Designing a minibinder against GlcG

The binder covers a patch of the GlcG protein from Pseudomonadota where helices, loops and a little strand meet. Hydrophobic side chains lie among charged and polar ones, and exposed backbone offers hydrogen-bond partners. All structures and binding outcomes described here are computed, not measured.

Target sequence: MPTKHYLDQQQVSAILDAAEREAEANGFAVTIAVADDGGYLLGLRRLDGAAPFSAEVAAAKARSAAIGRKETQVFEDMINNGRNAFISAPMQGLMSGGVPVIIDGQVAGSVGVSGVKPEQDIQVARAGVSAVL

Starting binder, 67 residues: MSAPLLQLKEDIERFKSDGNGPVSAPYQYLLYYAQKHVSDVDMIQEFRKAVKKEDFDALLAVIDKYS

Modelled complex:
């Protein structure tokens, strides 16, 4: 029987804690979302000062990274370089700031971050992912 | 003007009047909303370019063009 990696709640908490520490160390007011390998939300933390709408955007980025199996920057770059077919994909977080959690070559889940500049969103998301690698 | 374009226009005008929000957060939300509610691929592509510039007047021009 095939097996898959998944994120349990202890790992979700570790991801959220690490991403929050990175955001706080840099003064970034963001929402951090963690999703499973199917893109469904496992946890979310909206930091003080983050705009309320960042919660939806962060979750959308996490979903897109999980089901797309790549950092969402890859999809944003493809669309910006003229690959319009991805605009019709069933994903709305095709913007930088989503990072998949890859363990043993398999996507176990993802982290999505929104609230600051794209490269800063990615920085926080990667810090979260590193907590469970 | 379609309901999603009207909502985008209202949100853009609201964000323009607010001088205190995070620099990139409004633009990412506007793009997320457009990708979720607008089906016109050409509109979304032009909207992405204006989002990249972080230019509310460029975003409004895209709305007007596709209204």

The binder's helix 1 places Phe15 against target Phe53. In helix 2, binder Ala25 and Tyr29 meet that same ring, Tyr32 hydrogen-bonds to target Glu56, and Gln35 reaches the backbone of target Gln92. Helix 3 lies along target Ile79, Asn84 and Ile87. Each trial makes substitutions in the working design, the best binder so far, and is judged against it.

1. What does Gln28Ser do in helix 2? Prediction: it is computed to be unfavorable. Binder Gln28 hydrogen-bonds to target Lys61 and Ser114. Serine may be too short to reach them, but the variant cannot be placed reliably on the target, so its contacts are unknown. Gln28 stays.

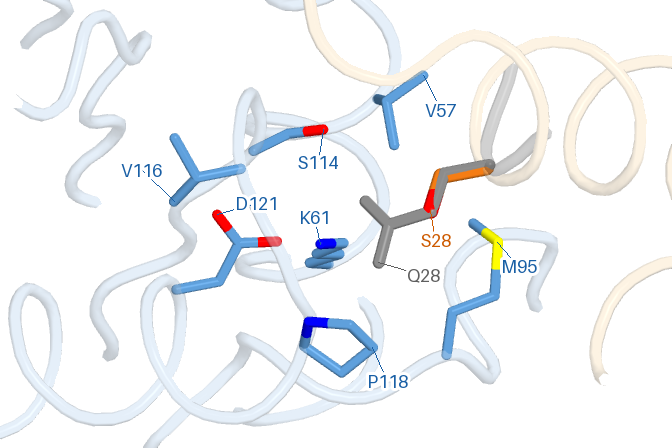
Gln28Ser laid onto the earlier design's pose, with the old side chain gray, the new one orange, and target residues including Lys61 and Ser114 blue. These views use one predicted model apiece and draw its polar contacts as dashes; the text goes by what most predictions agree on, which may be fewer bonds.

2. How do Ile44Arg and Gln45Val fare together in helix 3? Prediction: the pair is expected to strengthen binding. Arginine keeps isoleucine's contact with target Ile87 and adds a hydrogen bond to its backbone. Valine trades glutamine's hydrogen bonds to target Asn84 and the Ile79 backbone for packing against Asn84 and Ile87. Binder Gln35 also shifts its backbone bonding from target Gln92 to Ile87 and Met91. Neither substitution can take the credit alone, and both are carried forward.

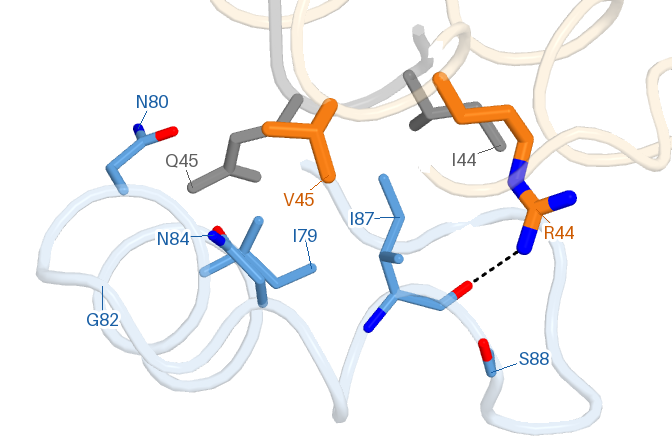
Ile44Arg and Gln45Val beside target Ile79, Asn84 and Ile87.

3. What follows from Val45Leu in helix 3? Prediction: modelled binding is stronger. Like valine, leucine rests against target Asn84 and Ile87, and binder Tyr32 gains a contact with target Met95. The extra carbon may let leucine fill the same space more snugly. Leu45 joins the working design.

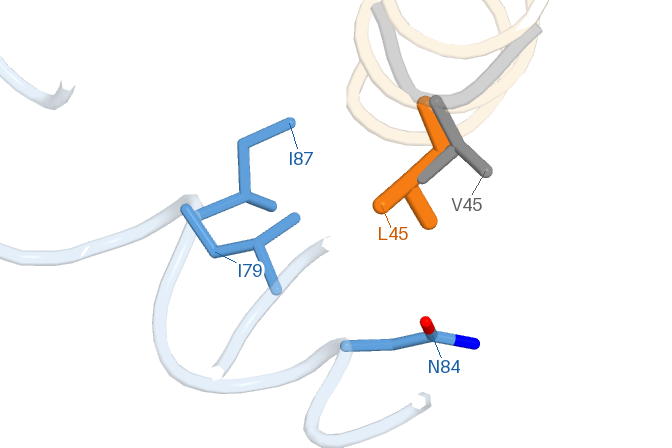
Val45Leu with target Ile79, Asn84 and Ile87.

4. How does Gln35Tyr in helix 2 affect the complex? Prediction: it is computed to be strongly unfavorable. The ring lies against target Ile87 and Gln92, but glutamine's hydrogen bonds to the target backbone at Ile87 and Met91 disappear. Binder Tyr32 also loses its hydrogen bond to target Glu56. A slender, flexible amide probably suits this exposed backbone better than a bulky ring, and Gln35 is retained.

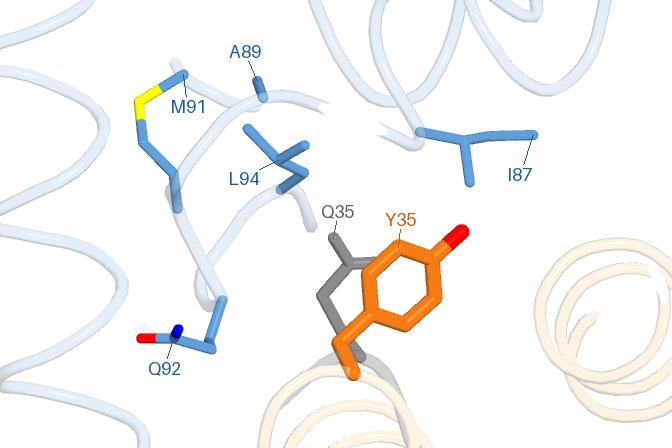
Gln35Tyr near target Ile87, Met91 and Gln92.

5. What happens with Leu45Met in helix 3? Prediction: computed binding is much weaker. Methionine still touches target Ile87, but exchanges Asn84 for Ile79. Both side chains are hydrophobic, so the difference may lie in shape, or in the greater cost of holding an unbranched, flexible chain still. Leu45 remains.

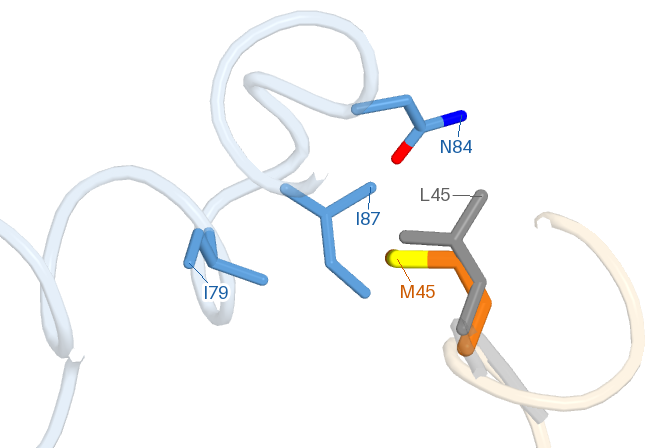
Leu45Met among target Ile79, Asn84 and Ile87.

6. What is the effect of Pro26Trp in helix 2? Prediction: it is expected to strengthen binding greatly. Proline only grazes target Phe53, whereas tryptophan packs against it. Elsewhere, binder Gln28 gains a hydrogen bond to the backbone of target Ser96, and binder Tyr29 and Gln35 gain contacts with target Val57 and Leu94, respectively. Covering more of Phe53 plausibly helps outweigh the losses, which include a salt bridge from binder Lys36 to target Glu56. Trp26 is adopted.

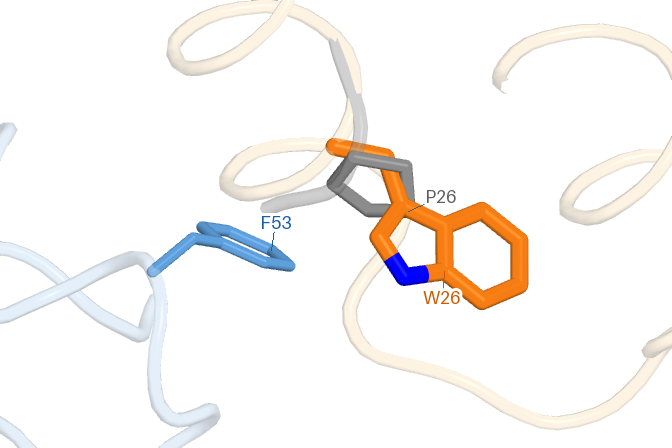
Pro26Trp next to target Phe53.

7. What comes of pairing Leu31Val in helix 2 with Lys52Ser in helix 3? Prediction: modelled binding is weaker. Valine preserves leucine's contact with target Met95, while serine gives up lysine's contact with target Asn80 and finds no lasting partner. Shortening either side chain could loosen the fit, and the trial does not separate them. Neither is kept.

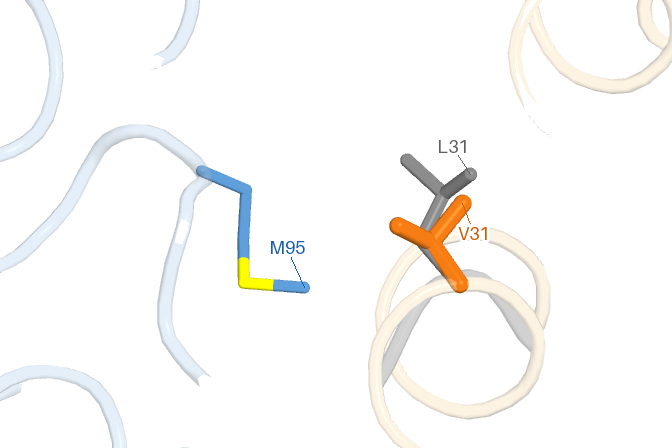
Leu31Val beside target Met95.

8. How does the design respond to Tyr29Thr in helix 2? Prediction: the substitution is computed to be highly unfavorable. Tyrosine spans target Phe53 and Val57, but threonine reaches only Phe53. Binder Ala25 also loses its packing against target Phe53, as does binder Lys52 against target Asn80. The broad ring seems to cover this hydrophobic patch in a way that threonine cannot, and Tyr29 stays.

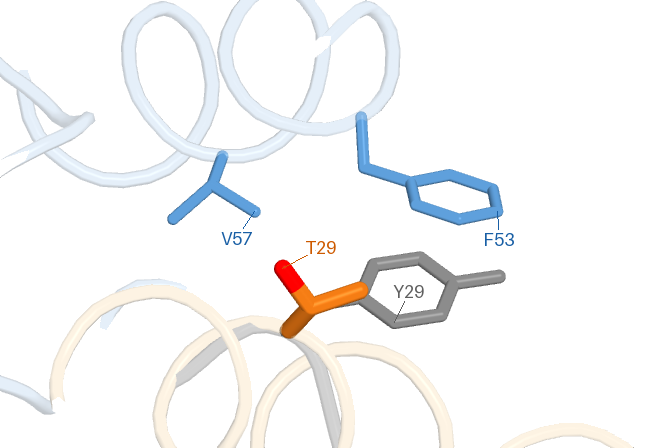
Tyr29Thr with target Phe53 and Val57.

9. What do Trp26Phe in helix 2 and Arg44Val in helix 3 do together? Prediction: they are expected to weaken binding sharply. Phenylalanine still meets target Phe53 and valine still meets target Ile87, but arginine's backbone hydrogen bond is gone. Binder Phe15 leaves Phe53, and binder Gln35 moves its backbone bonding from target Ile87 and Met91 back to Gln92. The smaller ring, the altered hydrogen bonds or both could be responsible. The pair is dropped.

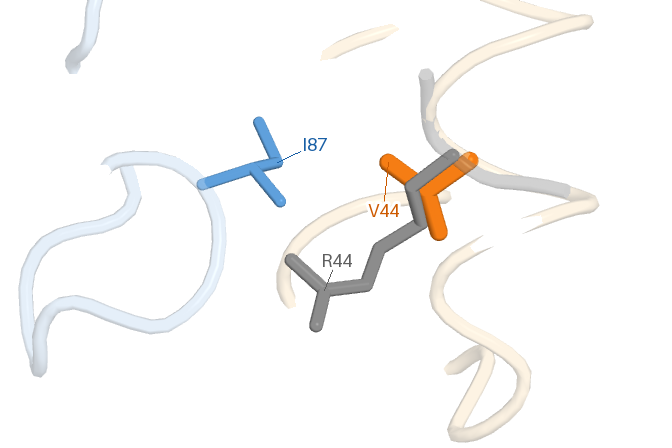
Arg44Val alongside target Ile87.

10. How does Leu45Met fare now that the binder carries Trp26? Prediction: computed binding is weaker again, though by less. This time methionine keeps leucine's partners, target Asn84 and Ile87, while packing is lost between binder Ala25 and target Phe53 and between binder Arg44 and target Ile87. Touching the same residues apparently does not guarantee an equal fit. The working design keeps Leu45.

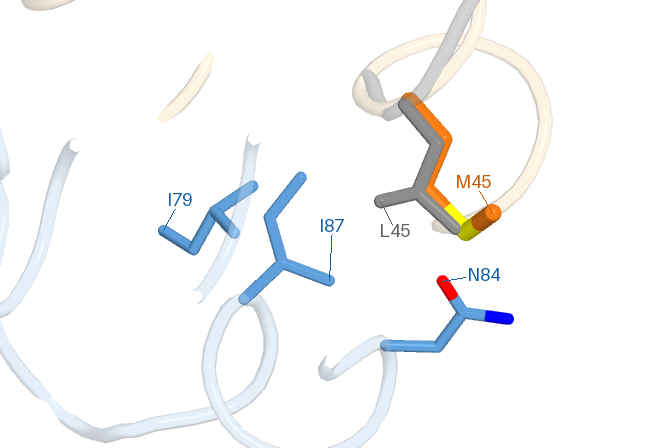
Leu45Met shown with target Ile79, Asn84 and Ile87.

11. What results from Ala25Gly in helix 2 plus Leu45Gln in helix 3? Prediction: the combination is computed to be strongly unfavorable. Without alanine's methyl group, position 25 hardly reaches target Phe53 and Gly115, and glutamine contacts target Ile87 but not Asn84. Binder Gln35 also loses its bond to the Ile87 backbone. Reduced hydrophobic packing is a likely cause, and glycine may destabilize the helix, but each substitution's share is unknown. Both are set aside.

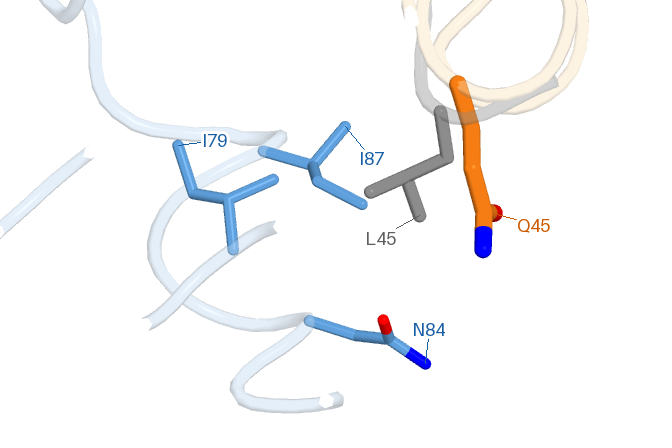
Leu45Gln near target Ile79, Asn84 and Ile87.

12. Where do Ala25Ser in helix 2 and Arg48Asp in helix 3 lead? Prediction: modelled binding is far weaker. Serine retains alanine's contacts with target Phe53 and Gly115. Arginine lies along target Ile79 and hydrogen-bonds to the Leu94 backbone, whereas aspartate touches only Ile87. Binder Gln35 loses its backbone bonds to target Ile87 and Met91 too. A short acid may be poorly suited near target Glu76, although serine could also contribute. Neither substitution is carried forward.

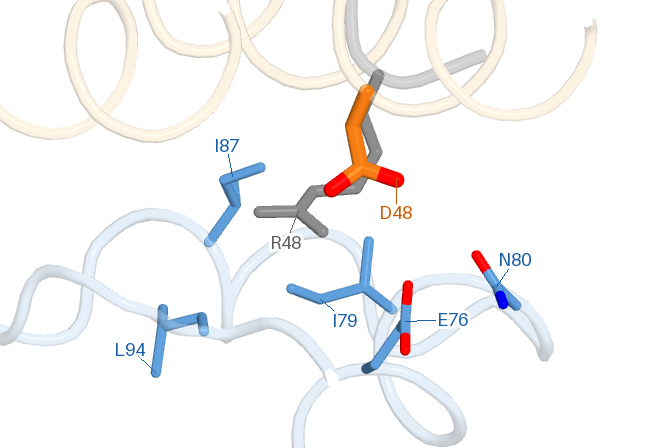
Arg48Asp among target Glu76, Ile79, Ile87 and Leu94.

13. What does Val41Glu do in helix 3? Prediction: it is expected to weaken binding. Valine makes only glancing contact with target Ile87 and Ser88, while glutamate packs against Ile87 and hydrogen-bonds to Ser88. Binder Gln28 switches a hydrogen bond from the target's Ser96 backbone to Ser114. These contacts do not readily explain the result; stripping water from a charged group may cost more than the new bond returns. Val41 stays.

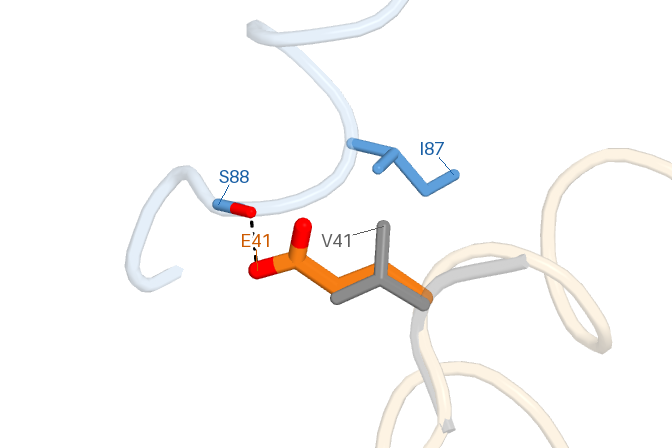
Val41Glu beside target Ile87 and Ser88.

14. How do Tyr29Arg in helix 2 and Leu45Lys in helix 3 affect the complex? Prediction: they are computed to be highly unfavorable. Positive charges replace the ring facing target Phe53 and Val57 and the leucine facing target Asn84 and Ile87. The variant's position on the target is uncertain, so a mismatch with these largely hydrophobic surfaces is only an inference. The working design is unchanged.

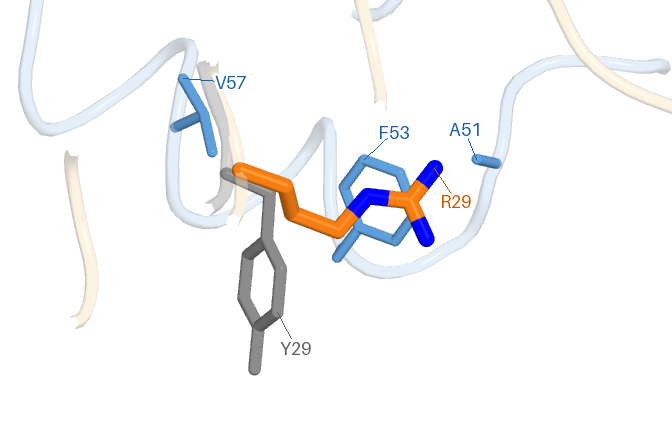
Tyr29Arg laid onto the earlier design's pose, with target Ala51, Phe53 and Val57.

15. What happens with Arg48Phe in helix 3? Prediction: computed binding is about the same. Phenylalanine gives up the hydrogen bond to the backbone of target Leu94, but packs against target Glu76, Ile79, Ile87 and Leu94. Binder Lys49 gains contacts with target Ile79 and Asn84, while binder Arg44 stops packing against Ile87. The gains and losses appear to cancel, and Arg48 remains.

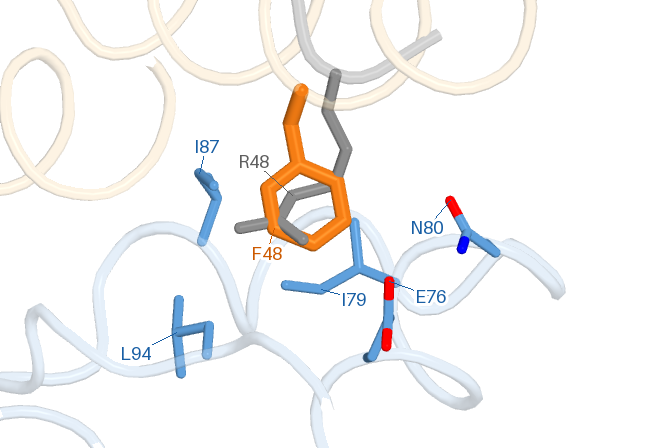
Arg48Phe with target Glu76, Ile79, Ile87 and Leu94.

16. What is the effect of Leu31Lys in helix 2? Prediction: modelled binding is weaker. Lysine keeps the contact with target Met95 and adds a salt bridge to target Glu76, while binder Gln28 trades its bond to the target's Ser96 backbone for one to Asp121. The contacts alone do not account for the decline, though leucine may be the better hydrophobic partner for methionine. Leu31 is retained.

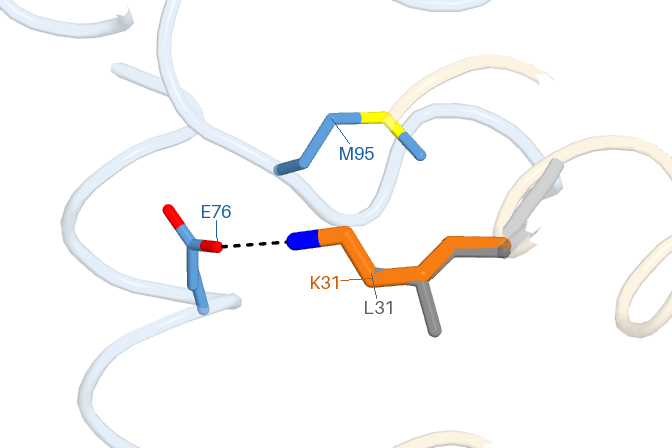
Leu31Lys near target Glu76 and Met95.

The best design overall comes from trial 6. Relative to the start it carries Pro26Trp, Ile44Arg and Gln45Leu, and its predicted binding is much stronger, with a confidently modelled interface.

Final sequence: MSAPLLQLKEDIERFKSDGNGPVSAWYQYLLYYAQKHVSDVDMRLEFRKAVKKEDFDALLAVIDKYS

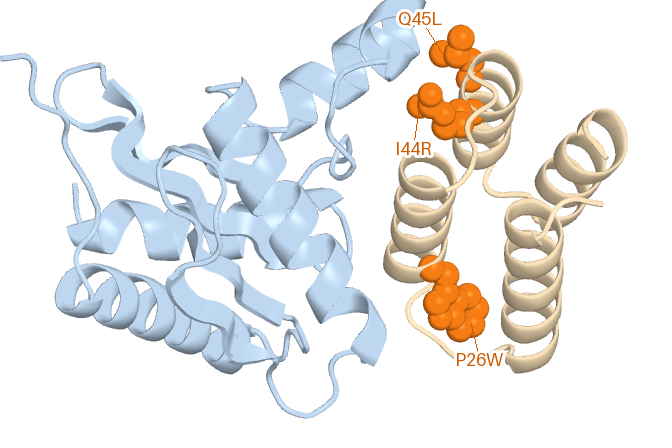
The whole final complex, with the target pale blue, the binder pale orange, and side chains that differ from the start as orange spheres.

The predictions favor a binder that covers target Phe53 and Val57 with large aromatic side chains: tryptophan at binder position 26 and tyrosine at 29, with Phe15 and Ala25 alongside. Against target Asn84 and Ile87, they favor leucine at binder position 45 over valine or methionine, and against target Met95 they favor leucine at 31 over lysine.

For polar contacts, the predictions favor glutamine at binder positions 28 and 35, where it can reach target Lys61 and exposed backbone. Arginine at 44 also bonds to backbone, though it is never tested alone, and position 48 accepts arginine or phenylalanine. Binder Tyr32 sits broadly across the interface but is never varied.

The predictions argue against shrinking binder positions 28 or 29, placing tyrosine at 35, or introducing lysine at 31 or glutamate at 41, even when the charge brings a new salt bridge or hydrogen bond.